# A minibinder against the flagellar chaperone FliS

FliS is a secretion chaperone that escorts flagellin, the building block of the bacterial flagellum. The target here came from a candidate division Zixibacteria bacterium. Its site was a mostly helical surface, with nonpolar patches bordered by polar and charged side chains.

Target sequence: MNNHLRTYQQMHISGLNQKELIVILYSGALRFIEEGRVLILKKDVPGTHEKLSKARNIFIHLLSTLDMETGGEFAIKLSSLYAYFIEKITMANATKNVEELDEIVPFIKDIKEAWEKIDINGEDIPDSKKMSRMEPVQVFSAEA

The starting binder had 63 residues, forming an N-terminal loop and two helices: NFFLNLKMSPELAEKLAQALQNYDEKFEELEETEDDEEKEEAEKEADEAFDELVDVVLEVFSQ

Co-folded model of the target and the binder:
Amino acid sequence: MNNHLRTYQQMHISGLNQKELIVILYSGALRFIEEGRVLILKKDVPGTHEKLSKARNIFIHLLSTLDMETGGEFAIKLSSLYAYFIEKITMANATKNVEELDEIVPFIKDIKEAWEKIDINGEDIPDSKKMSRMEPVQVFSAEA
Amino acid sequence: NFFLNLKMSPELAEKLAQALQNYDEKFEELEETEDDEEKEEAEKEADEAFDELVDVVLEVFSQ
Repeated sequence: MNNHLRTYQQMHISGLNQKELIVILYSGALRFIEEGRVLILKKDVPGTHEKLSKARNIFIHLLSTLDMETGGEFAIKLSSLYAYFIEKITMANATKNVEELDEIVPFIKDIKEAWEKIDINGEDIPDSKKMSRMEPVQVFSAEA
Repeated sequence: NFFLNLKMSPELAEKLAQALQNYDEKFEELEETEDDEEKEEAEKEADEAFDELVDVVLEVFSQ
């Protein structure tokens, strides 16, 4: 029996593995961003658009599924991060500038790691302090 | 329940399980491949399976 199949049957029954679905989407976004990055450098405009649109679409869906009523400050902060990722991916595609992508990848990786480390005893929410340090404040103030 | 608005029909759950199993099989084939030409094809198949898996997971987030 394959671990993936058993895990999803458990998800269907218990709902405990929602974080694994989220991690899959983060992994997908990171792969699409890297592929888009390579295609920008190769000057492949249609390929860049395809891959970056897929990455952007992942964050659009993640944003749309946030429960702002039950998620509180965590959901608010995460929604701001998703909007920021969507904006940067859009700009990278429009300007063909890999630096827009390189800026967000560390944040996406950090959030993915945070999801992976959640101890799902029931319905725990990730540590809000850790999520706060992932905000892109430095981006807005980086120009000297 | 997480702070997410997720729901999954039995049909979607089965679709997700199959997509995960397919990806796991393609990834395992890729990891077992040593020949350069076969590796390129195995990478393409694993990438396609992963894209399909992502699409199915997005379907869950769209319900």

All structures and changes in binding described here were computed, and none was measured. In each round, a script made swaps in the working design, the best so far, and the variant was compared with it. Swapped residues are always the binder's, and their contact partners are the target's.

## The loop's tip and the second helix

Round 1 combined Asn1Gln with Leu58Met. Asn1 had made a backbone hydrogen bond to Glu123, and Leu58 had rested against the target's Leu25, Ile58 and His61. The pair was predicted to impair binding. Gln1 only grazed Thr70, while Met58 kept the leucine's partners and added Asn57. The lost hydrogen bond or methionine's greater flexibility could have been responsible.

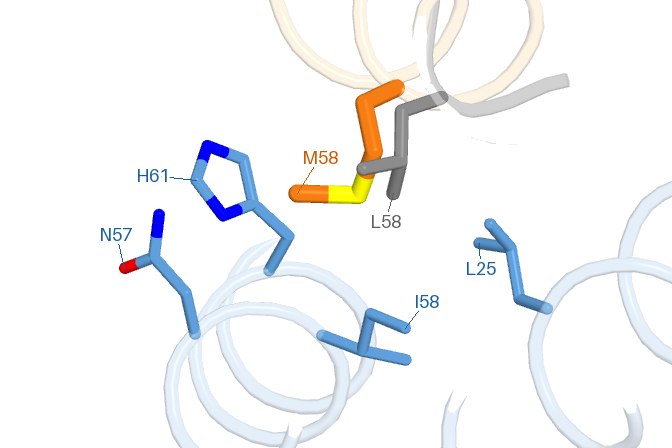
Leu58Met beside the target's Leu25, Asn57, Ile58 and His61, with the old side chain gray, the new one orange and target residues blue. Throughout, dashed lines are the polar contacts of just the one model drawn; the text counts only contacts that most of the models share.

Round 2 tried Phe61Gln and Ser62Thr. Phe61 had lain against Ile22, Leu25, Leu62 and Thr65, and Ser62 had hydrogen-bonded to the target's His61. These swaps were also predicted to impair binding. The binder moved, both new residues touched only His61, and the hydrogen bond disappeared. A polar glutamine probably covered the nonpolar patch poorly, although neither swap was tested alone.

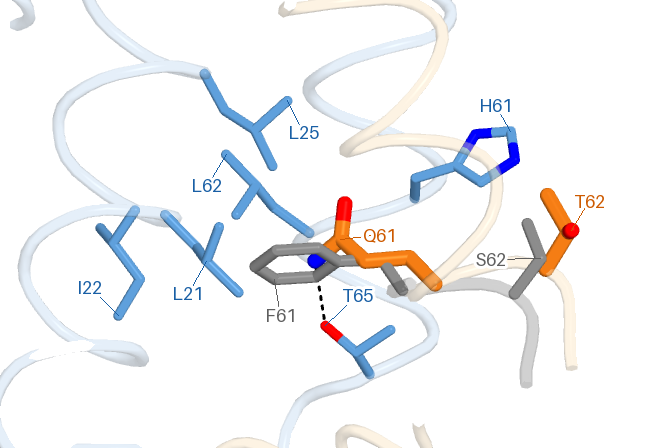
Phe61Gln and Ser62Thr with the target's Ile22, Leu25, His61, Leu62 and Thr65.

## The Arg31 edge and the loop

Round 3 brought Ser9Thr and Phe50Glu. Ser9 had no lasting partner, whereas Phe50 had leaned on Ser27, Gly28 and Arg31. Together they were predicted to improve binding, and both entered the working design. Thr9 remained free, and Glu50 formed a salt bridge with Arg31. Charge pairing plausibly suited this edge better than an aromatic ring, though the serine swap may have contributed. The binder also resettled, drawing its Phe3 away from the target's Gly71 and Phe74.

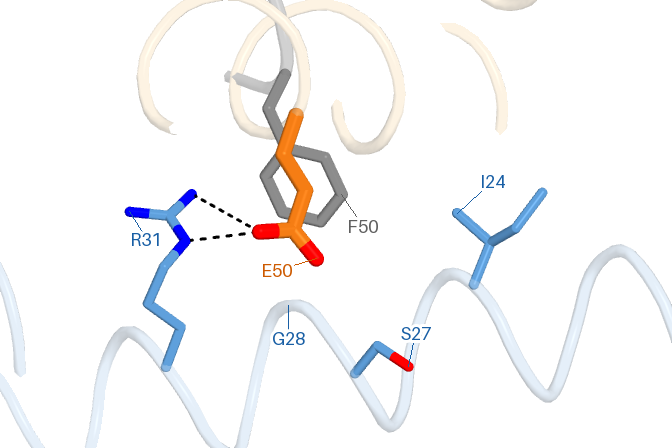
Phe50Glu near the target's Ile24, Ser27, Gly28 and Arg31.

In round 4, Phe3Tyr added a hydroxyl to a ring that now only brushed Gln18. Predicted binding was essentially unchanged, and the swap was dropped. Tyr3 nestled among Gln18, Ile22, Leu62, Thr65, Leu66 and Trp115, with a hydrogen bond to Tyr82 and a backbone one to Gln18. Why these contacts brought no gain was unclear.

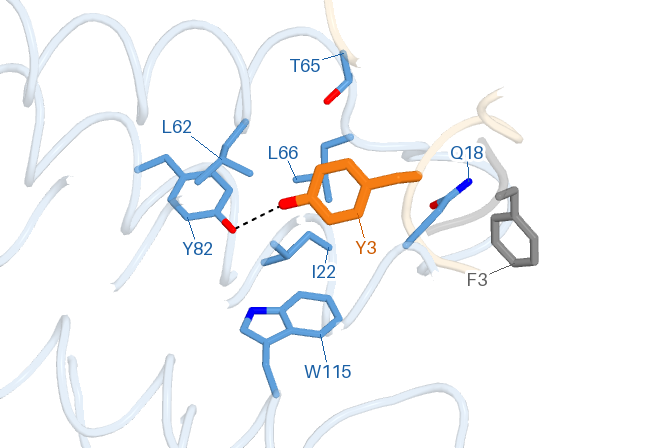
Phe3Tyr among the target's Gln18, Ile22, Leu62, Tyr82 and Trp115, with the old binder overlaid on the new pose.

Round 5 joined Phe3Leu, Leu4Pro and Asp47Trp. Phe3 had skimmed Gln18 and Leu4 had touched Thr65. Asp47, lying near the like-charged Glu35, had held Arg31 through a salt bridge and a backbone hydrogen bond. The combination was predicted to impair binding. Leu3 met Gln18 and Trp115, Pro4 kept Thr65 and gained a backbone bond to Gln18, and Trp47 merely lay against Arg31. Proline may have constrained the loop, or tryptophan may have been ill suited to the charged edge.

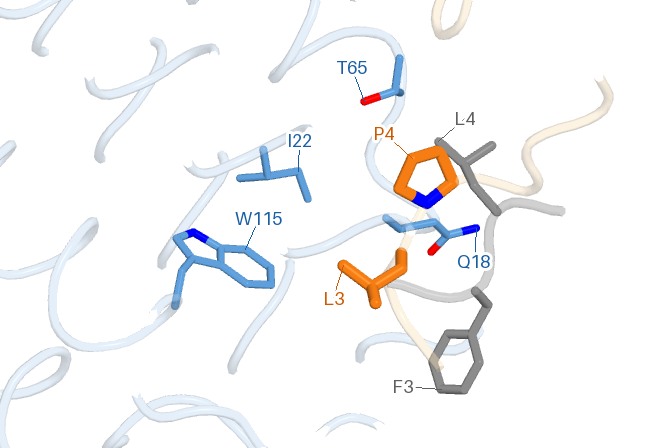
Phe3Leu and Leu4Pro near the target's Gln18, Ile22, Thr65 and Trp115, with the old binder overlaid.

Round 6 tested Lys7Asn, at a loop position with no persistent partner. Binding was predicted to stay about the same, so lysine remained. Although the binder shifted, Asn7 found no partner either, consistent with a position outside the interface.

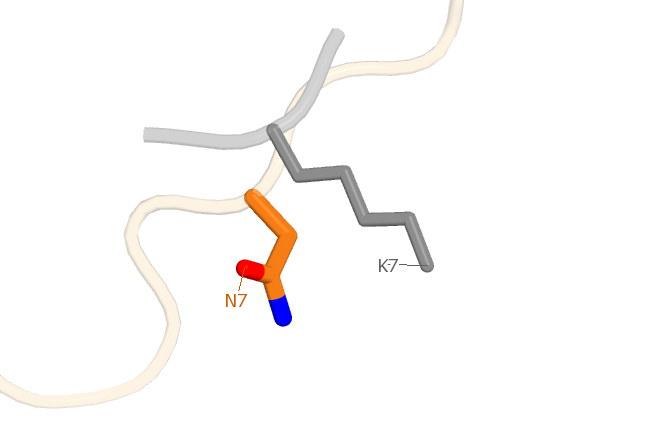
Lys7Asn, with no target residue close enough to be drawn.

## The loop and the faces of both helices

Round 7 introduced Phe3Ile, Gln21Tyr and Leu53Pro. Phe3 had only glanced off Gln18, Gln21 had no regular contact, and Leu53 had rested on Ile24. The set was predicted to impair binding severely. In a rearranged complex, Ile3 reached the pocket around Phe74 and Trp115, and Tyr21 met His4, Leu5 and Tyr8. Pro53 scarcely reached Ile24, and the binder's Asp47 loosened its hold on Arg31. Proline, which lacks the backbone NH a helix needs, was the likeliest cause, though it was not isolated.

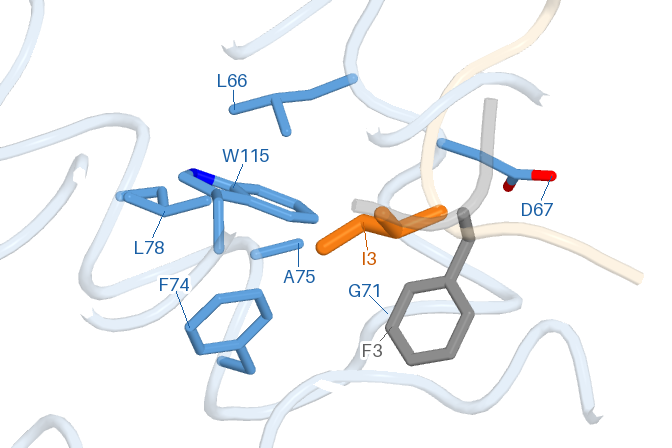
Phe3Ile beside the target's Leu66, Asp67, Phe74 and Trp115, with the old binder overlaid.

Round 8 took Asn1Gln alone, when Asn1 lay loosely near Gln18, Asp67 and Thr70. No appreciable change in binding was predicted, and asparagine stayed. The binder moved, and Gln1 just brushed Glu123, suggesting that neither amide anchored the terminus.

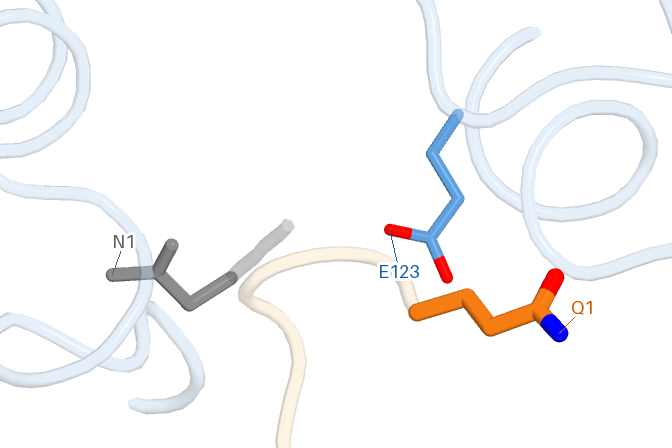
Asn1Gln near the target's Glu123, with the old binder overlaid.

Round 9 combined Phe3Leu, Asp51Phe and Leu58Val. Phe3 had grazed Gln18, Asp51 had paired with Arg31 and touched Phe32, and Leu58 had covered the target's Leu25, Ile58 and His61. These swaps were predicted to impair binding greatly. Leu3 met Gly71, Phe74 and Trp115 and made a backbone bond with Asp67. Phe51 kept both neighbors but could form no salt bridge, and the shorter Val58 hardly reached its patch. Losses along the helix probably outweighed anything gained in the loop.

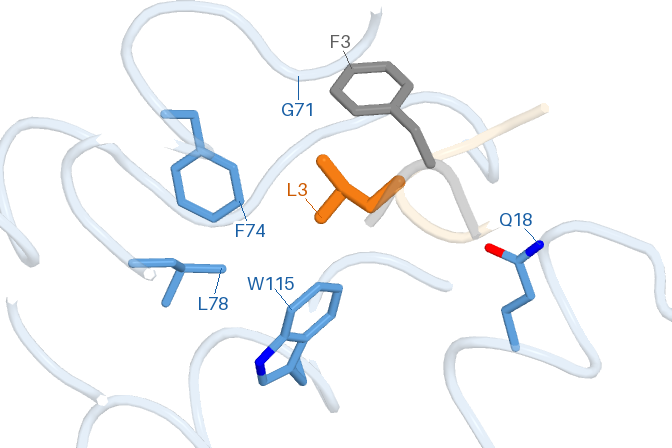
Phe3Leu with the target's Gln18, Gly71, Phe74 and Trp115, with the old binder overlaid.

In round 10, Asp24Thr replaced a first-helix residue that had hydrogen-bonded to His4. It left predicted binding much as before and was not kept. Thr24 lightly touched Tyr8 as the binder repositioned. The bond to His4 was perhaps dispensable, or was offset by new contacts in the loop.

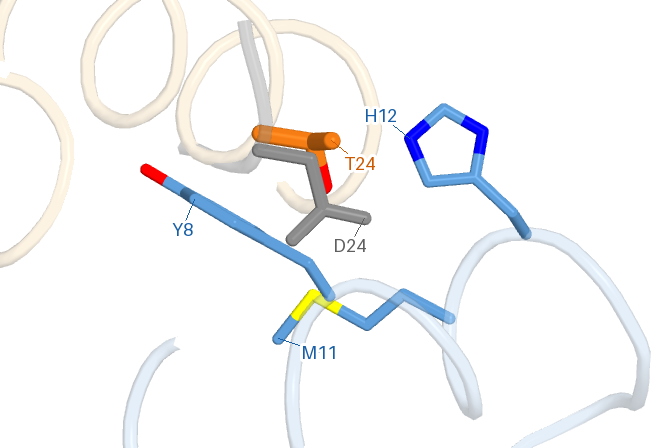
Asp24Thr near the target's Tyr8, Met11 and His12, with the old binder overlaid.

## Arg31, Glu35 and the pocket beside Trp115

Round 11 made the single swap Asp47Asn. The aspartate had formed a salt bridge and a backbone hydrogen bond with Arg31, close to the negative Glu35. The swap was predicted to improve binding and joined the working design. Asn47 gave up the salt bridge but kept the backbone bond and its contact with Arg31. Relief of repulsion from Glu35 probably mattered more, since the binder's Glu50 and Asp51 could still pair with the arginine.

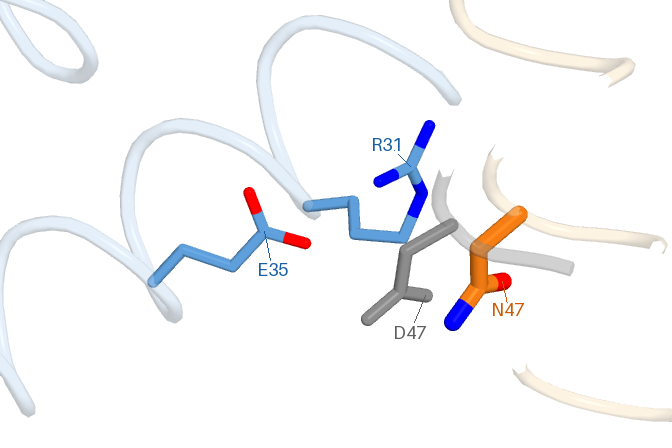
Asp47Asn beside the target's Arg31 and Glu35.

Round 12 tried Phe3Tyr, Leu4Arg and Leu58Met. In the new working design, Phe3 sat among Gln18, Ile22, Leu62, Thr65, Leu66 and Trp115. Leu4 lay against Thr65 and Asp67, with a backbone bond to the former, and Leu58 occupied its usual patch. The three were predicted to impair binding. Tyr3 added a hydrogen bond to Tyr82, Arg4 bonded to Gln18 and the Ser64 backbone but left Asp67, and Met58 again reached Asn57. The extra hydrogen bonds may not have repaid the cost of stripping water from polar groups.

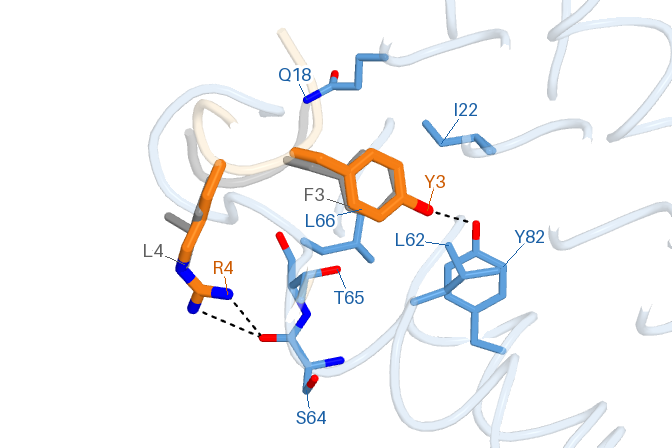
Phe3Tyr and Leu4Arg with the target's Gln18, Ser64, Thr65 and Tyr82.

Round 13 grouped Phe2Leu, Lys7Asn and Met8Pro. Phe2 had touched Phe74, Trp115 and Ile125 and made a backbone bond with Asp67, while Lys7 and Met8 had no stable partners. This set was predicted to improve binding, and all three were carried forward. Leu2 kept Asp67, Phe74 and Trp115, traded Ile125 for Leu66 and Ala75, and gained a backbone bond to Gln18. Asn7 and Pro8 stayed clear of the target. Leucine may have fitted the pocket better, or proline may have steadied the loop, but the effects could not be separated.

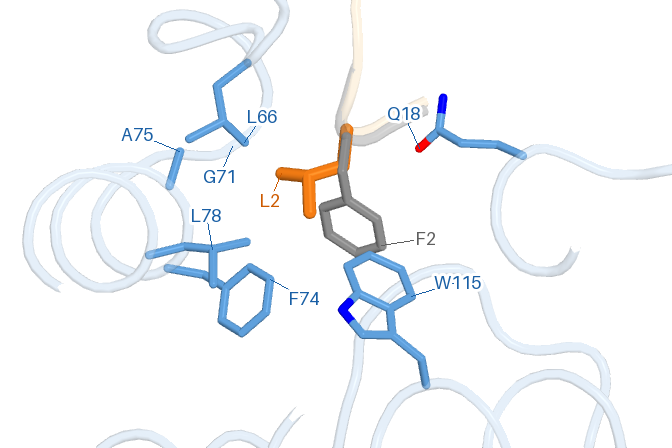
Phe2Leu among the target's Gln18, Leu66, Phe74, Ala75 and Trp115.

## The loop's backbone and the Leu25 patch

Round 14 repeated Phe3Tyr, Leu4Arg and Leu58Met on the updated design. Phe3's pocket now included Tyr82, while Leu4 and Leu58 had the same partners as before. Again the trio was predicted to impair binding. Tyr3 hydrogen-bonded to the Leu62 backbone, Arg4 lost the backbone bond with Thr65 and only skimmed Gln18, and Met58 left Leu25. Both loop and helix appeared less well seated.

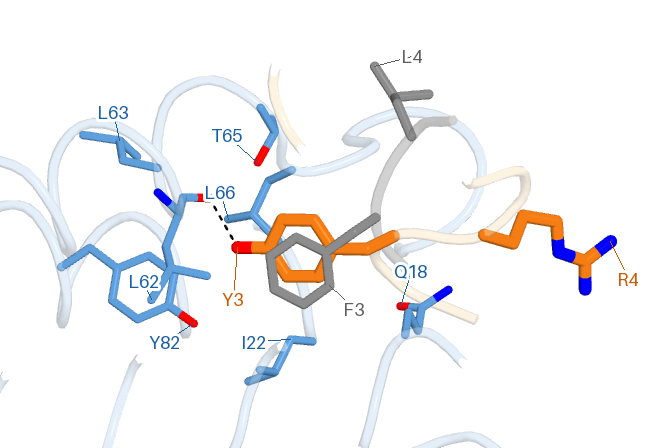
Phe3Tyr and Leu4Arg near the target's Gln18, Leu62, Thr65 and Tyr82.

Round 15 paired Phe3Tyr with Val57Thr. Phe3 had filled that same pocket, and Val57 had contacted Leu21, Ile24 and Leu25. The prediction was that they would impair binding. The binder shifted, Tyr3 retained only Trp115, Thr57 lost Ile24, and the loop's backbone bonds with Thr65 and Asp67 vanished. Because tyrosine alone had been neutral in an earlier design, threonine's hydroxyl on a nonpolar surface was a plausible but unproven cause.

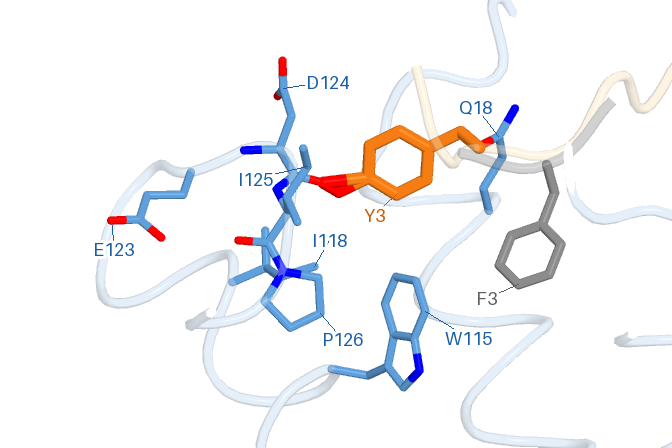
Phe3Tyr near the target's Gln18, Trp115, Ile125 and Pro126.

Round 16 returned to Asn1Gln, with Asn1 still hovering near Gln18, Asp67 and Thr70. Predicted binding hardly moved, and the working design stood. Gln1 made a backbone hydrogen bond to Thr70, probably worth little at a mobile chain end.

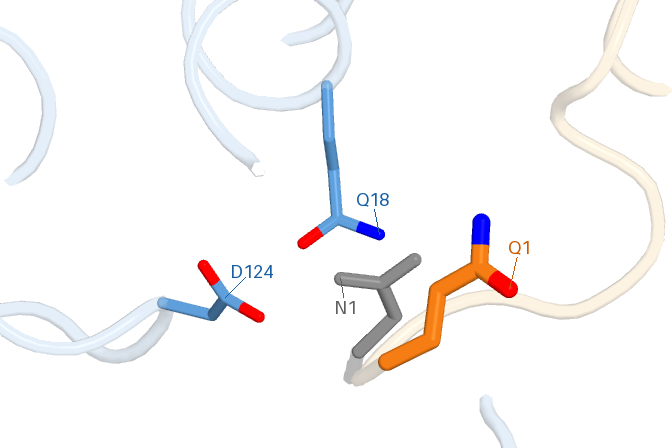
Asn1Gln near the target's Gln18 and Asp124.

Round 17 combined Leu4Arg, Glu31Met and Leu58Met. Leu4 had lain along Thr65 and Asp67, the binder's Glu31 had no consistent partner, and Leu58 had touched the target's Leu25, Ile58 and His61. Together they were predicted to impair binding. Arg4 kept Thr65 and bonded to the Ser64 backbone, Met31 remained free, and Met58 touched only Asn57 and Ile58. Poorer coverage of the Leu25 patch may have contributed.

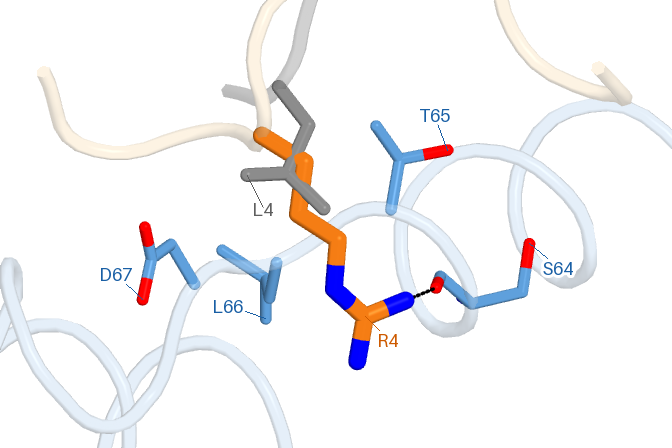
Leu4Arg beside the target's Ser64, Thr65, Leu66 and Asp67.

Round 18 isolated Leu58Met, at the residue covering the target's Leu25, Ile58 and His61. By itself it was predicted to impair binding. Met58 kept those partners and added Asn57, but the binder's Phe61 lost contact with His61. Branched leucine probably fitted better than flexible methionine, which could also help explain the earlier combinations containing this swap.

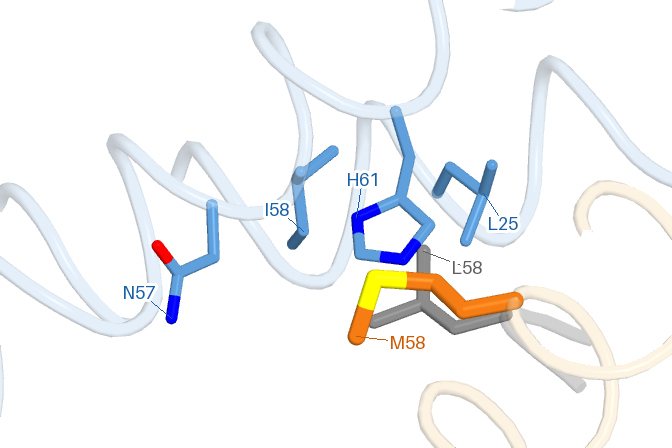
Leu58Met with the target's Leu25, Asn57, Ile58 and His61.

## The interface as a whole

The best design emerged from round 13 and carried Phe2Leu, Lys7Asn, Met8Pro, Ser9Thr, Asp47Asn and Phe50Glu. Together these were predicted to improve binding greatly over the start, with a confidently modelled interface.

Final sequence: NLFLNLNPTPELAEKLAQALQNYDEKFEELEETEDDEEKEEAEKEANEAEDELVDVVLEVFSQ

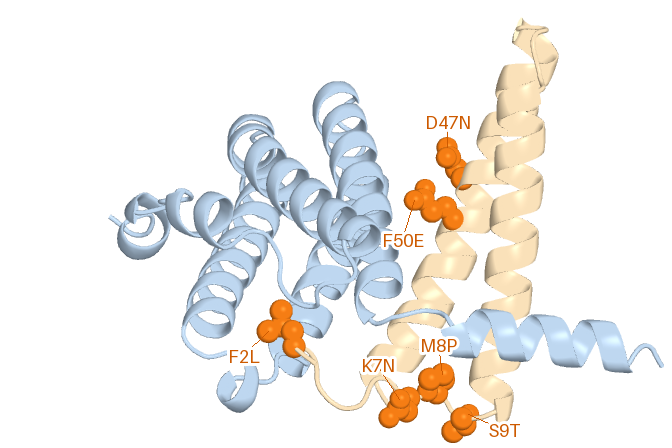
The final complex, with the target pale blue, the binder pale orange and side chains that differ from the start as orange spheres.

The predictions favored a loop with nonpolar side chains and backbone hydrogen bonds to the target's Gln18, Thr65 and Asp67. The binder's Leu2 sat against Phe74 and Trp115, Phe3 among Ile22, Leu62 and Tyr82, and Leu4 along Thr65. Tyrosine at binder position 3 offered no advantage, and arginine at position 4 appeared only in variants predicted to bind less well. Binder positions 1, 7 and 24 tolerated the single swaps tried.

On the second helix, they favored hydrophobic Leu53, Val54, Val57, Leu58 and Phe61 over the target surface around Ile24, Leu25 and Ile58, with the binder's Ser62 bonding to His61. The clearest preference there was leucine over methionine at position 58. Combined swaps also argued, less directly, against valine at 58, polar residues at 57 or 61, and proline within the helix. At the charged edge, the predictions favored acidic side chains at binder positions 50 and 51 to pair with the target's Arg31, and a neutral amide at 47 to avoid placing negative charge beside Glu35.